Substitutions at the interface of a nanobody and a PemK/MazF family toxin

The starting design is a nanobody (VHH) modelled against a bacterial type II toxin of the PemK/MazF family, sitting on a short helix, the loop that follows it and a nearby strand. Each chain is numbered sequentially, without antibody numbering.

Target: MTRPGLCSRTRPLLKTGTAKRMPSTTTGGTSMAYRRGDVVLLPFPFTDLSGVKTRPAVVVSVTGYEVSTGNIIVAQITGRMHATTTDHPLTDWQGAGLLKPSVVRAKLATLSPSLVQYKTGSLSSADLAGVDQCLRLALSL

Starting design: QVQLVESGGGLVQAGGSLRLSCAASGFTLSDGNAYWYRQAPGKEREWVAAILVVLGLTEYADSVKGRFTISRDNAKNTVYLQMNSLKPEDTAVYYCYVYDTGQYWGQGTQVTVSA

Backbone model:
């Protein structure tokens, strides 16, 4: 049985009348809105704070991190295909719900799940394994 | 019963414009992403533009930025590609592609841009 208030595959986070792709806010709760490998859209301000642009990221925090901390850790996704040894070019970017060929960078942020605007999908197991390898390299783990 | 039907292709002189349509039936476009691809003779199929239909967010290949615009009309369950300032290099079969609960390709529509 899926947990109450969590995203499910049958309920888009942002689209359904009463159920959005946006997560339930976890407030000392037992619910978890996102899993490792989920691809989400988040608002990012312009450098000068003149506006906000929606950008993709992948959840990389361990399952259960959100329940214990109220937050998720995400890695930035970018369409710039300039990839270093710590970047992972996605092989199945369409299956992850991304709009263009994309790379996961080891650019991490800890964020409230309430900032998620939309869940586009999830990385394939192969791409998530590639991200894991790139994070191990970037963090010397 | 799921179908994507492209239309609007044809022959046009360089500098001209065309609007392609991709009408969906059997599913709702706003539940997923829509993409335009193209394939020139002898070349691999390449991505051209994409839209996250529910939010209207768009992305373009560098080769078409500023000339092509992807849009949608949710009431008509249709995605469009407005192609302006066409060049002979834009000559290709254009395909509509939708990723939702499955992968759906249209049959393609020919665009030919004469010098």
């Amino acid at each position: 049985m899926t947990r109450p208030g969590l995203c499910s595959r049958t309920r888009p986070l942002l689209k359904t009348g009463t159920a959005k792709r946006m997560p339930s806010t976890t407030t000392g709760g037992t619910s978890m809105a996102y899993r490792r490998g989920d691809v989400v859209l988040l608002p990012f301000p312009f450098t000068d704070l003149s506006g906000v642009k929606t950008r993709p990221a992948v959840v990389v925090s361990v399952t259960g991190y959100e329940v214990s901390t109220g937050n998720i850790i995400v890695a930035q996704i970018t369409g710039r295909m300039h990839a270093t040894t710590t970047d992972h070019p996605l092989t199945d970017w369409q299956g992850a719900g991304l709009l263009k060929p994309s790379v996961v960078r080891a650019k991490l942020a800890t964020l409230s799940p309430s900032l998620v605007q939309y869940k586009t999908g999830s990385l394939s197991s192969a791409d998530l394994a590639g991200v894991d390898q790139c994070l191990r390299l970037a963090l010397s783990l | 019963q799921v179908q994507l039907v492209e239309s609007g292709g044809g022959l046009v002189q360089a500098g001209g414009s065309l609007r392609l349509s991709c009408a969906a039936s059997g599913f709702t476009l706003s539940d997923g992403n829509a993409y335009w691809y193209r394939q020139a003779p002898g070349k691999e199929r390449e991505w051209v533009a994409a839209i996250l239909v529910v939010l209207g967010l768009t992305e373009y290949a560098d080769s078409v930025k500023g000339r092509f615009t992807i849009s949608r009309d949710n009431a008509k369950n249709t995605v469009y590609l407005q192609m302006n300032s066409l060049k002979p290099e834009d000559t290709a079969v254009y395909y509509c592609y939708v990723y939702d609960t499955g992968q759906y390709w249209g049959q393609g529509t020919q665009v030919t841009v004469s010098a």

Binder Asn33, Tyr35, Ala50, Leu52 and Glu59 surround target Leu99, with Asn33 and Tyr35 hydrogen-bonding to the adjacent loop backbone. Binder Trp47 rests against target Trp93, Lys100 and Pro101, and binder Glu59 forms a salt bridge with that lysine. From CDR2, Leu52, Val54 and Leu55 cover target Tyr118, while the binder's framework Tyr37 and CDR3 Tyr97 and Tyr99 meet target Gln94.

All structures and binding changes described here come from computation, and none has been measured experimentally. Each variant is built on, and compared with, the working design, the best one up to that point. Substitutions always refer to the binder.

1. The variant p.Asp31Glu + p.Leu52Phe is predicted to be strongly deleterious, and no reliable pose emerges. Binder Asp31 has no persistent target contact, whereas Leu52 lies against target Leu99 and Tyr118. A rigid ring may fit poorly there, although the substitutions are not tested separately.

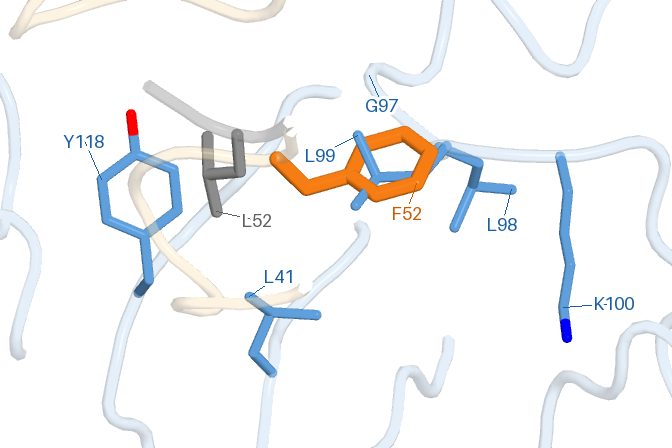
The p.Leu52Phe site is overlaid on the earlier pose near target Leu99 and Tyr118, with the old side chain gray, the new one orange and target residues blue. Each close-up shows one of several predicted models, with close polar atoms joined by dashes; the discussion ignores those that don't recur across predictions.

2. With p.Leu52Pro + p.Tyr97Ala, predicted affinity is much lower, and the binder cannot be placed confidently. Proline shortens the side chain facing target Leu99 and Tyr118 and constrains the CDR2 backbone, while alanine removes the ring beside target Gln94. Either could be responsible.

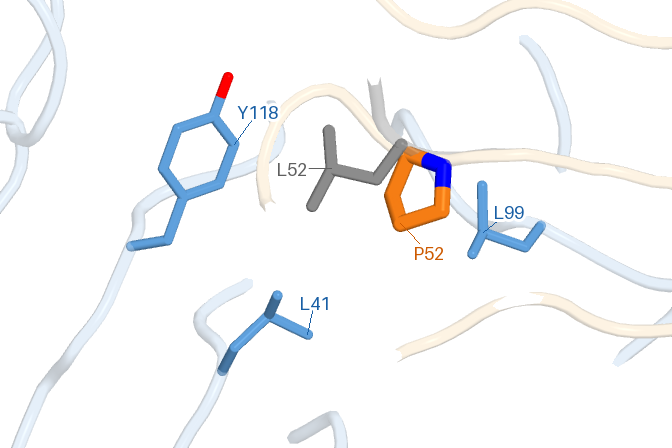
The p.Leu52Pro site is overlaid on the earlier pose with target Leu41, Leu99 and Tyr118.

3. The substitution p.Tyr99Arg is computed to be favorable. In CDR3, the tyrosine lies against target Gln94 and Gly95; arginine keeps the Gln94 contact and adds a salt bridge to target Asp92. A long, positive side chain plausibly suits this polar patch, and the variant becomes the working design.

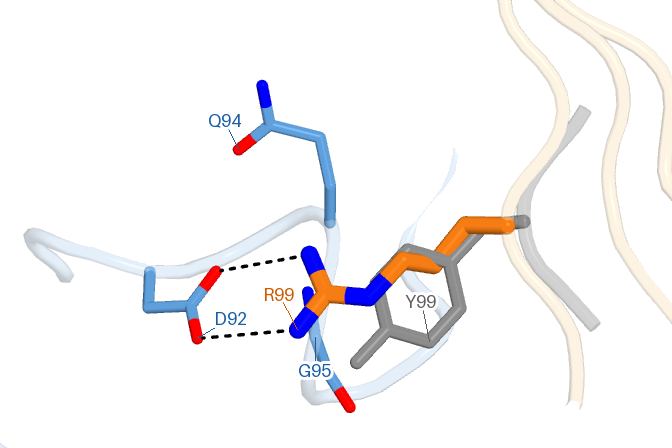
The p.Tyr99Arg site is shown with target Asp92, Gln94 and Gly95.

4. For p.Val53Ile, predicted affinity is essentially unchanged, and the working design stands. Neither side chain at this CDR2 position engages the target steadily. Elsewhere, binder Tyr97 loses its contact with target Gln94, and binder Arg99 trades its salt bridge for a hydrogen bond to the Gln94 backbone.

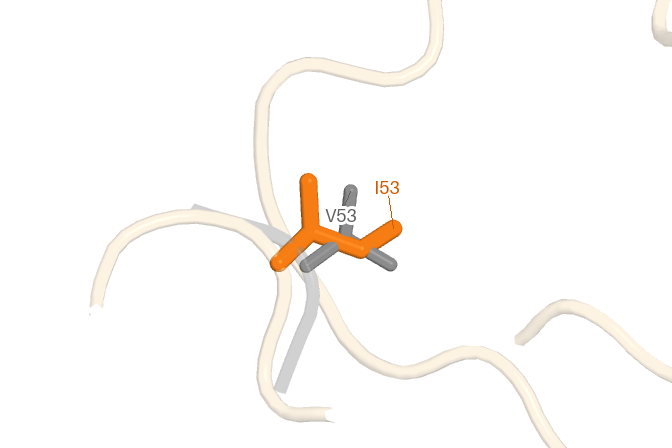
The p.Val53Ile site is shown, with no target residue close enough to draw.

5. The pair p.Leu52Lys + p.Glu59Asp is predicted to be neutral and is not kept. Lysine gives up target Leu99 but stays against Tyr118, reaches Thr120 and hydrogen-bonds to the Gly97 backbone; its flexible chain may partly stand in for leucine. The shorter aspartate preserves the contacts with target Leu99 and Lys100, including the salt bridge.

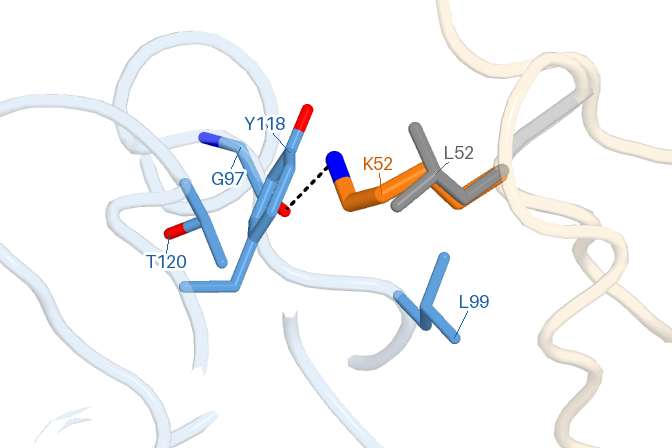
The p.Leu52Lys site is shown with target Gly97, Leu99, Tyr118 and Thr120, the old binder overlaid on the new pose.

6. Together, p.Leu55Phe + p.Glu59Tyr are expected to hurt badly, leaving no credible pose. A bulkier ring replaces the leucine on target Tyr118, and tyrosine removes the charge that pairs with target Lys100. Their individual costs are unknown.

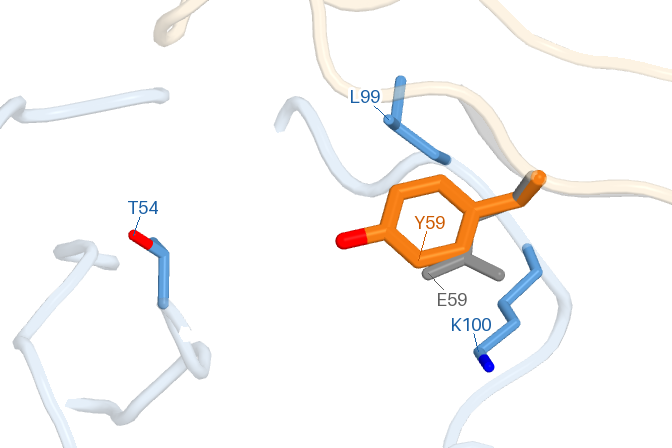
The p.Glu59Tyr site is overlaid on the earlier pose near target Leu99 and Lys100.

7. The variant p.Leu52Tyr + p.Leu55His is computed to be highly unfavorable, with no dependable placement. Both leucines that cover target Tyr118 become polar rings, which may be unable to reproduce their close aliphatic fit.

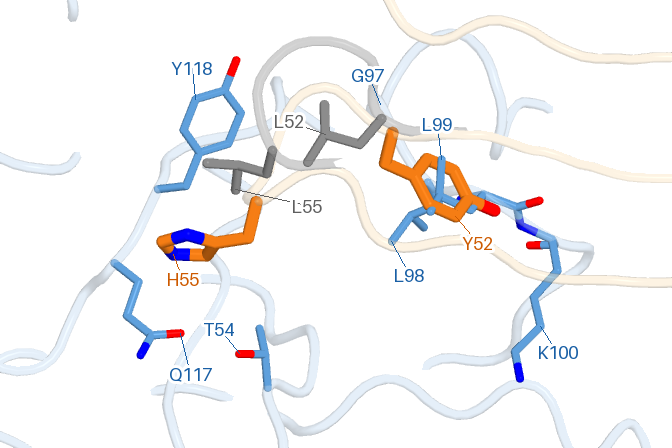
The p.Leu52Tyr + p.Leu55His sites are overlaid on the earlier pose near target Leu99, Gln117 and Tyr118.

8. With p.Arg99Gly, predicted affinity is lower. The contacts with target Asp92 and Gln94 disappear, and in a shifted pose the glycine only grazes target Gly17. Beyond the lost side chain, glycine's flexibility may loosen CDR3.

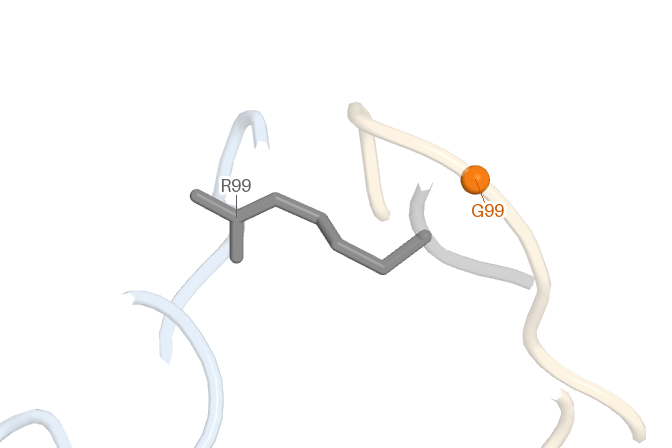
The p.Arg99Gly site is shown with the old binder overlaid on the new pose and no target residue in range.

9. The combination p.Tyr35His + p.Ala50Gly is predicted to be very harmful, and the complex becomes uncertain. Binder Tyr35 lies against target Trp93, Gln94 and Leu99 and hydrogen-bonds to the Leu98 backbone, while binder Ala50 also touches Leu99. Shrinking both probably leaves that leucine poorly enclosed.

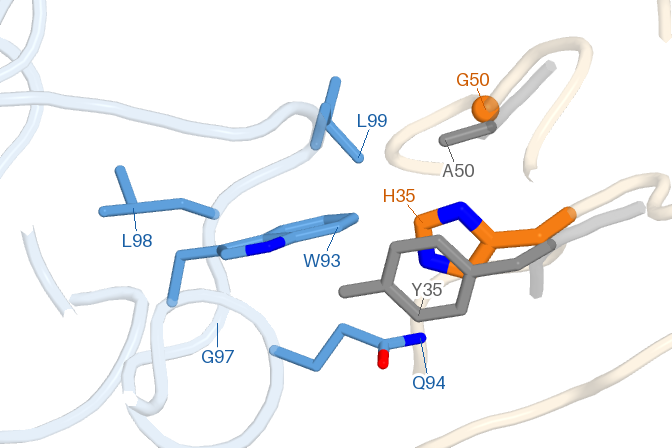
The p.Tyr35His + p.Ala50Gly sites are shown with target Trp93, Gln94, Leu98 and Leu99.

10. For p.Tyr35Glu + p.Leu55Ala, predicted affinity falls sharply, and no trustworthy pose remains. Glutamate would bring a charge beside target Trp93 and Leu99 and cannot donate the tyrosine's hydrogen bond, while alanine offers little cover for target Tyr118. Both may contribute.

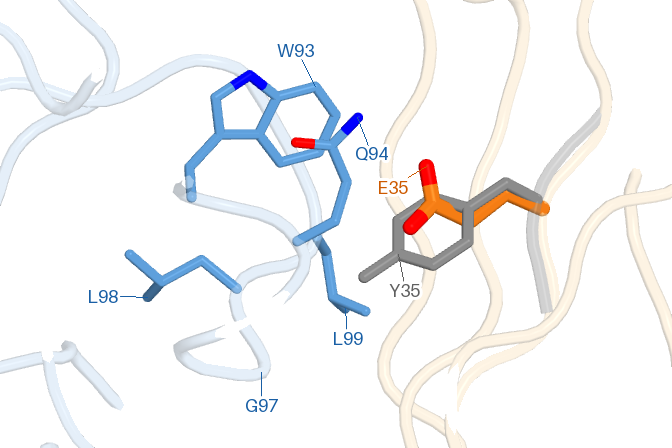
The p.Tyr35Glu site is overlaid on the earlier pose near target Trp93, Gln94, Leu98 and Leu99.

11. The substitution p.Arg99Pro is predicted to be harmless, though not an improvement, and arginine stays. Proline makes no lasting target contact, while binder Tyr37 now packs against target Gln94. The salt bridge to target Asp92 thus appears dispensable. Proline's rigidity might explain why it fares better than glycine; the contacts alone do not settle this.

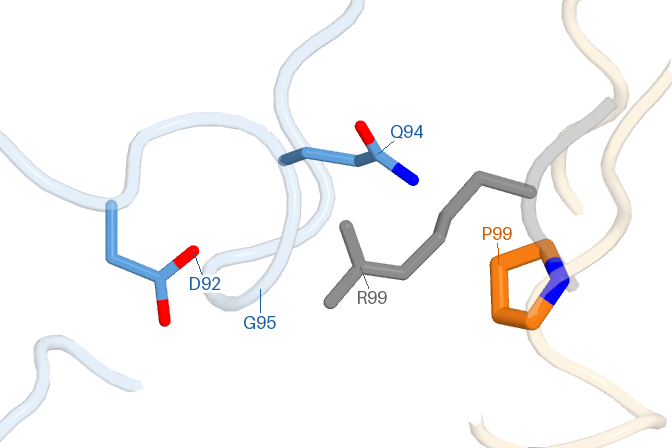
The p.Arg99Pro site is shown with target Asp92, Gln94 and Gly95.

12. With p.Asn33Lys + p.Ile51Leu, predicted affinity is about the same, and neither is adopted. Lysine replaces the hydrogen bond to the target Gly97 backbone with bonds to Thr120, while lying along Gly97 and Leu99. Binder position 51 only brushes target Leu99, before and after. Binder Arg99 again exchanges its salt bridge for a bond to the target Gln94 backbone.

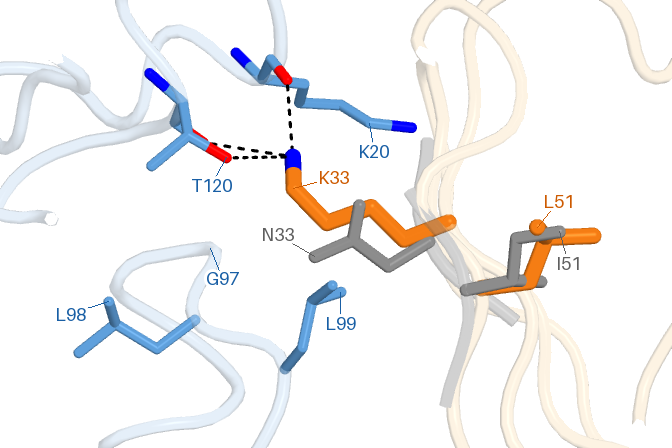
The p.Asn33Lys + p.Ile51Leu sites are shown with target Gly97, Leu99 and Thr120.

13. The substitution p.Asp100Thr is expected neither to help nor to hurt, and the working design is unchanged. This CDR3 position has no stable target contact with either side chain. Binder Arg99 switches from target Asp92 to the Gln94 backbone here too, without evident cost.

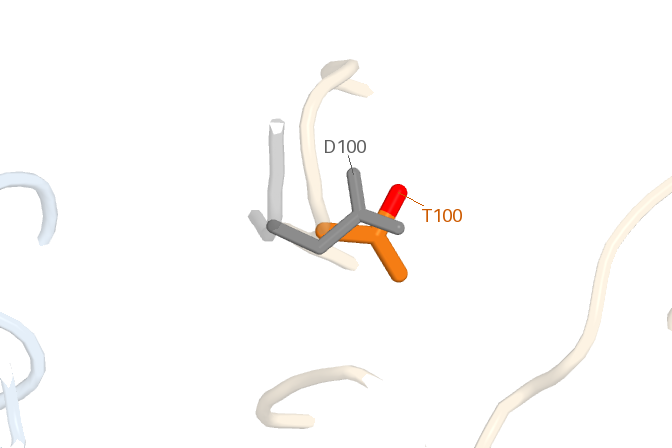
The p.Asp100Thr site is shown, with no target residue near enough to appear.

14. The pair p.Asn33Asp + p.Leu52Tyr is predicted to be severely deleterious, yielding no convincing pose. Aspartate lacks the amide that can donate a hydrogen bond to the target Gly97 backbone, and tyrosine again puts a ring by target Leu99 and Tyr118. Every aromatic tried at binder position 52 accompanies a large loss, but always alongside another substitution.

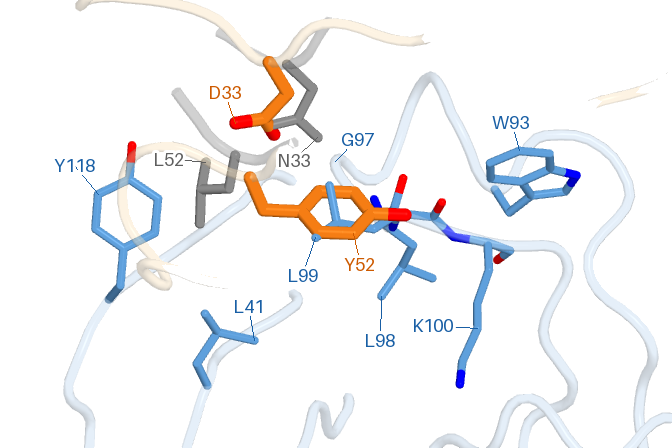
The p.Asn33Asp + p.Leu52Tyr sites are overlaid on the earlier pose near target Gly97, Leu99 and Tyr118.

15. The substitution p.Leu55Arg is computed to be very unfavorable, and the binder loses any well-defined position. This variant isolates the leucine on target Tyr118. Together with the phenylalanine, histidine and alanine variants, it suggests that the site needs a medium-sized aliphatic side chain.

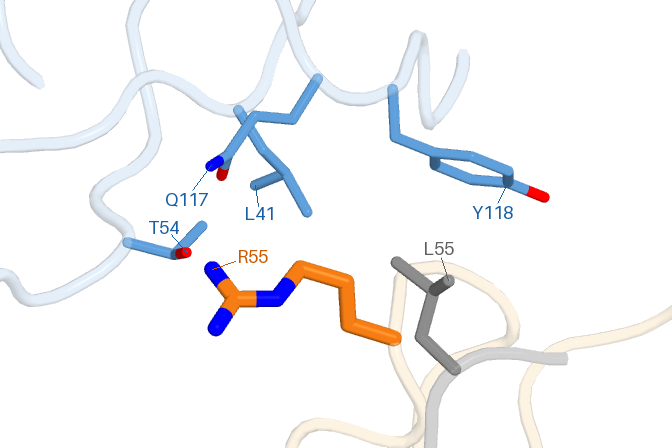
The p.Leu55Arg site is overlaid on the earlier pose near target Leu41, Gln117 and Tyr118.

16. For p.Thr28Ser, predicted affinity hardly moves, and threonine is retained. Neither residue at this CDR1 position makes steady contact with the target, so the lost methyl group probably matters little.

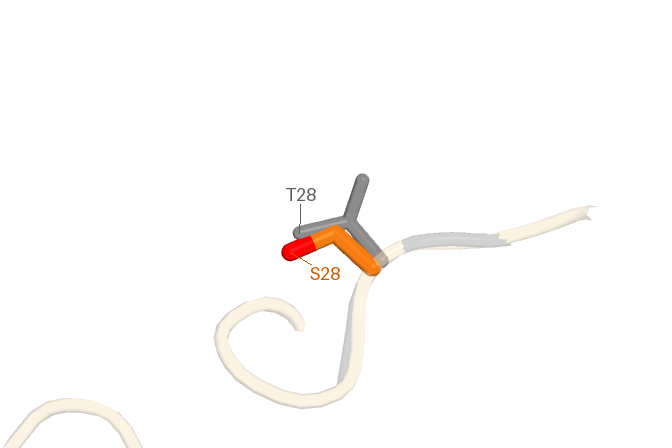
The p.Thr28Ser site is shown with the old binder overlaid on the new pose and no target residue nearby.

17. The variant p.Val54Ile + p.Leu55Ile is predicted to be neutral and is not carried forward. Both isoleucines remain against target Tyr118, consistent with an aliphatic preference at binder position 55. The pose shifts, bringing binder Leu57 against target Leu99 and letting binder Trp47 hydrogen-bond to its backbone.

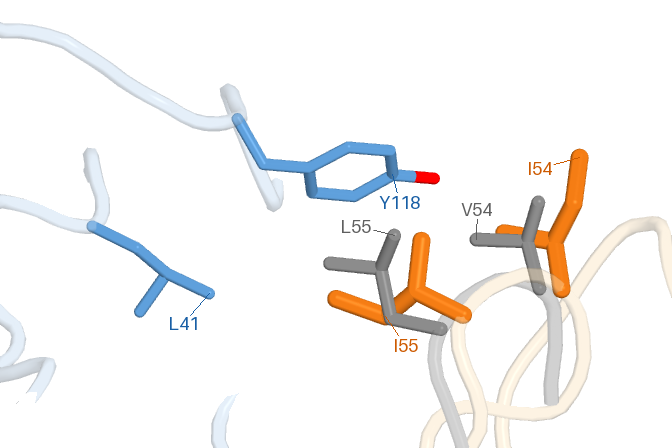
The p.Val54Ile + p.Leu55Ile sites are shown with target Leu41 and Tyr118.

18. With p.Val54Asp + p.Asp100Thr, predicted affinity is higher, and both enter the working design. The pose shifts, aspartate only skims target Tyr118 where valine packed against it, and threonine remains without steady contact. Because p.Asp100Thr alone is neutral, p.Val54Asp is the likelier cause, although it may depend on its partner. The contacts do not explain the gain.

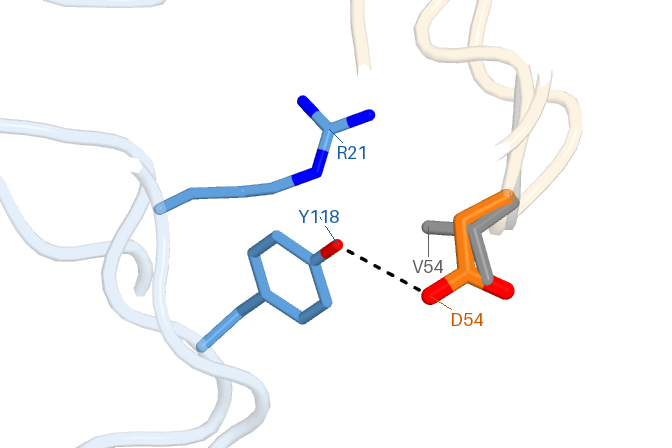
The p.Val54Asp site is shown with target Arg21 and Tyr118, the old binder overlaid on the new pose.

The best design overall carries p.Val54Asp + p.Tyr99Arg + p.Asp100Thr. Its predicted affinity is much higher than that of the starting design, and its interface is modelled with moderate confidence.

Final design: QVQLVESGGGLVQAGGSLRLSCAASGFTLSDGNAYWYRQAPGKEREWVAAILVDLGLTEYADSVKGRFTISRDNAKNTVYLQMNSLKPEDTAVYYCYVRTTGQYWGQGTQVTVSA

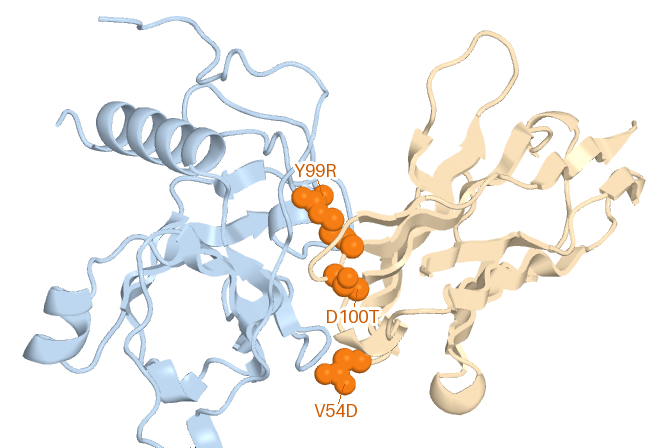
The final complex is shown with the target pale blue, the binder pale orange and side chains that differ from the start as orange spheres.

The predictions favor a binder that encloses target Leu99 and covers target Tyr118. Around the leucine and its neighboring helix, this means retaining binder Tyr35, Trp47 and Ala50, with a hydrogen-bond donor at position 33 and an acid at 59 facing target Lys100, although the evidence here comes from contacts and paired substitutions. Over target Tyr118, binder position 55 suits leucine or isoleucine, and 52 suits leucine or possibly a flexible lysine, while 54 need not be hydrophobic and accepts aspartate. Binder Tyr37 and Tyr97 meet target Gln94, and arginine is preferred to tyrosine at binder position 99, with proline comparable.

The clearest choices to avoid are arginine at binder position 55 and glycine at 99. Paired substitutions also argue against rings at 52 or 55, proline at 52, alanine at 55, and replacing the binder's Tyr35 with histidine or glutamate.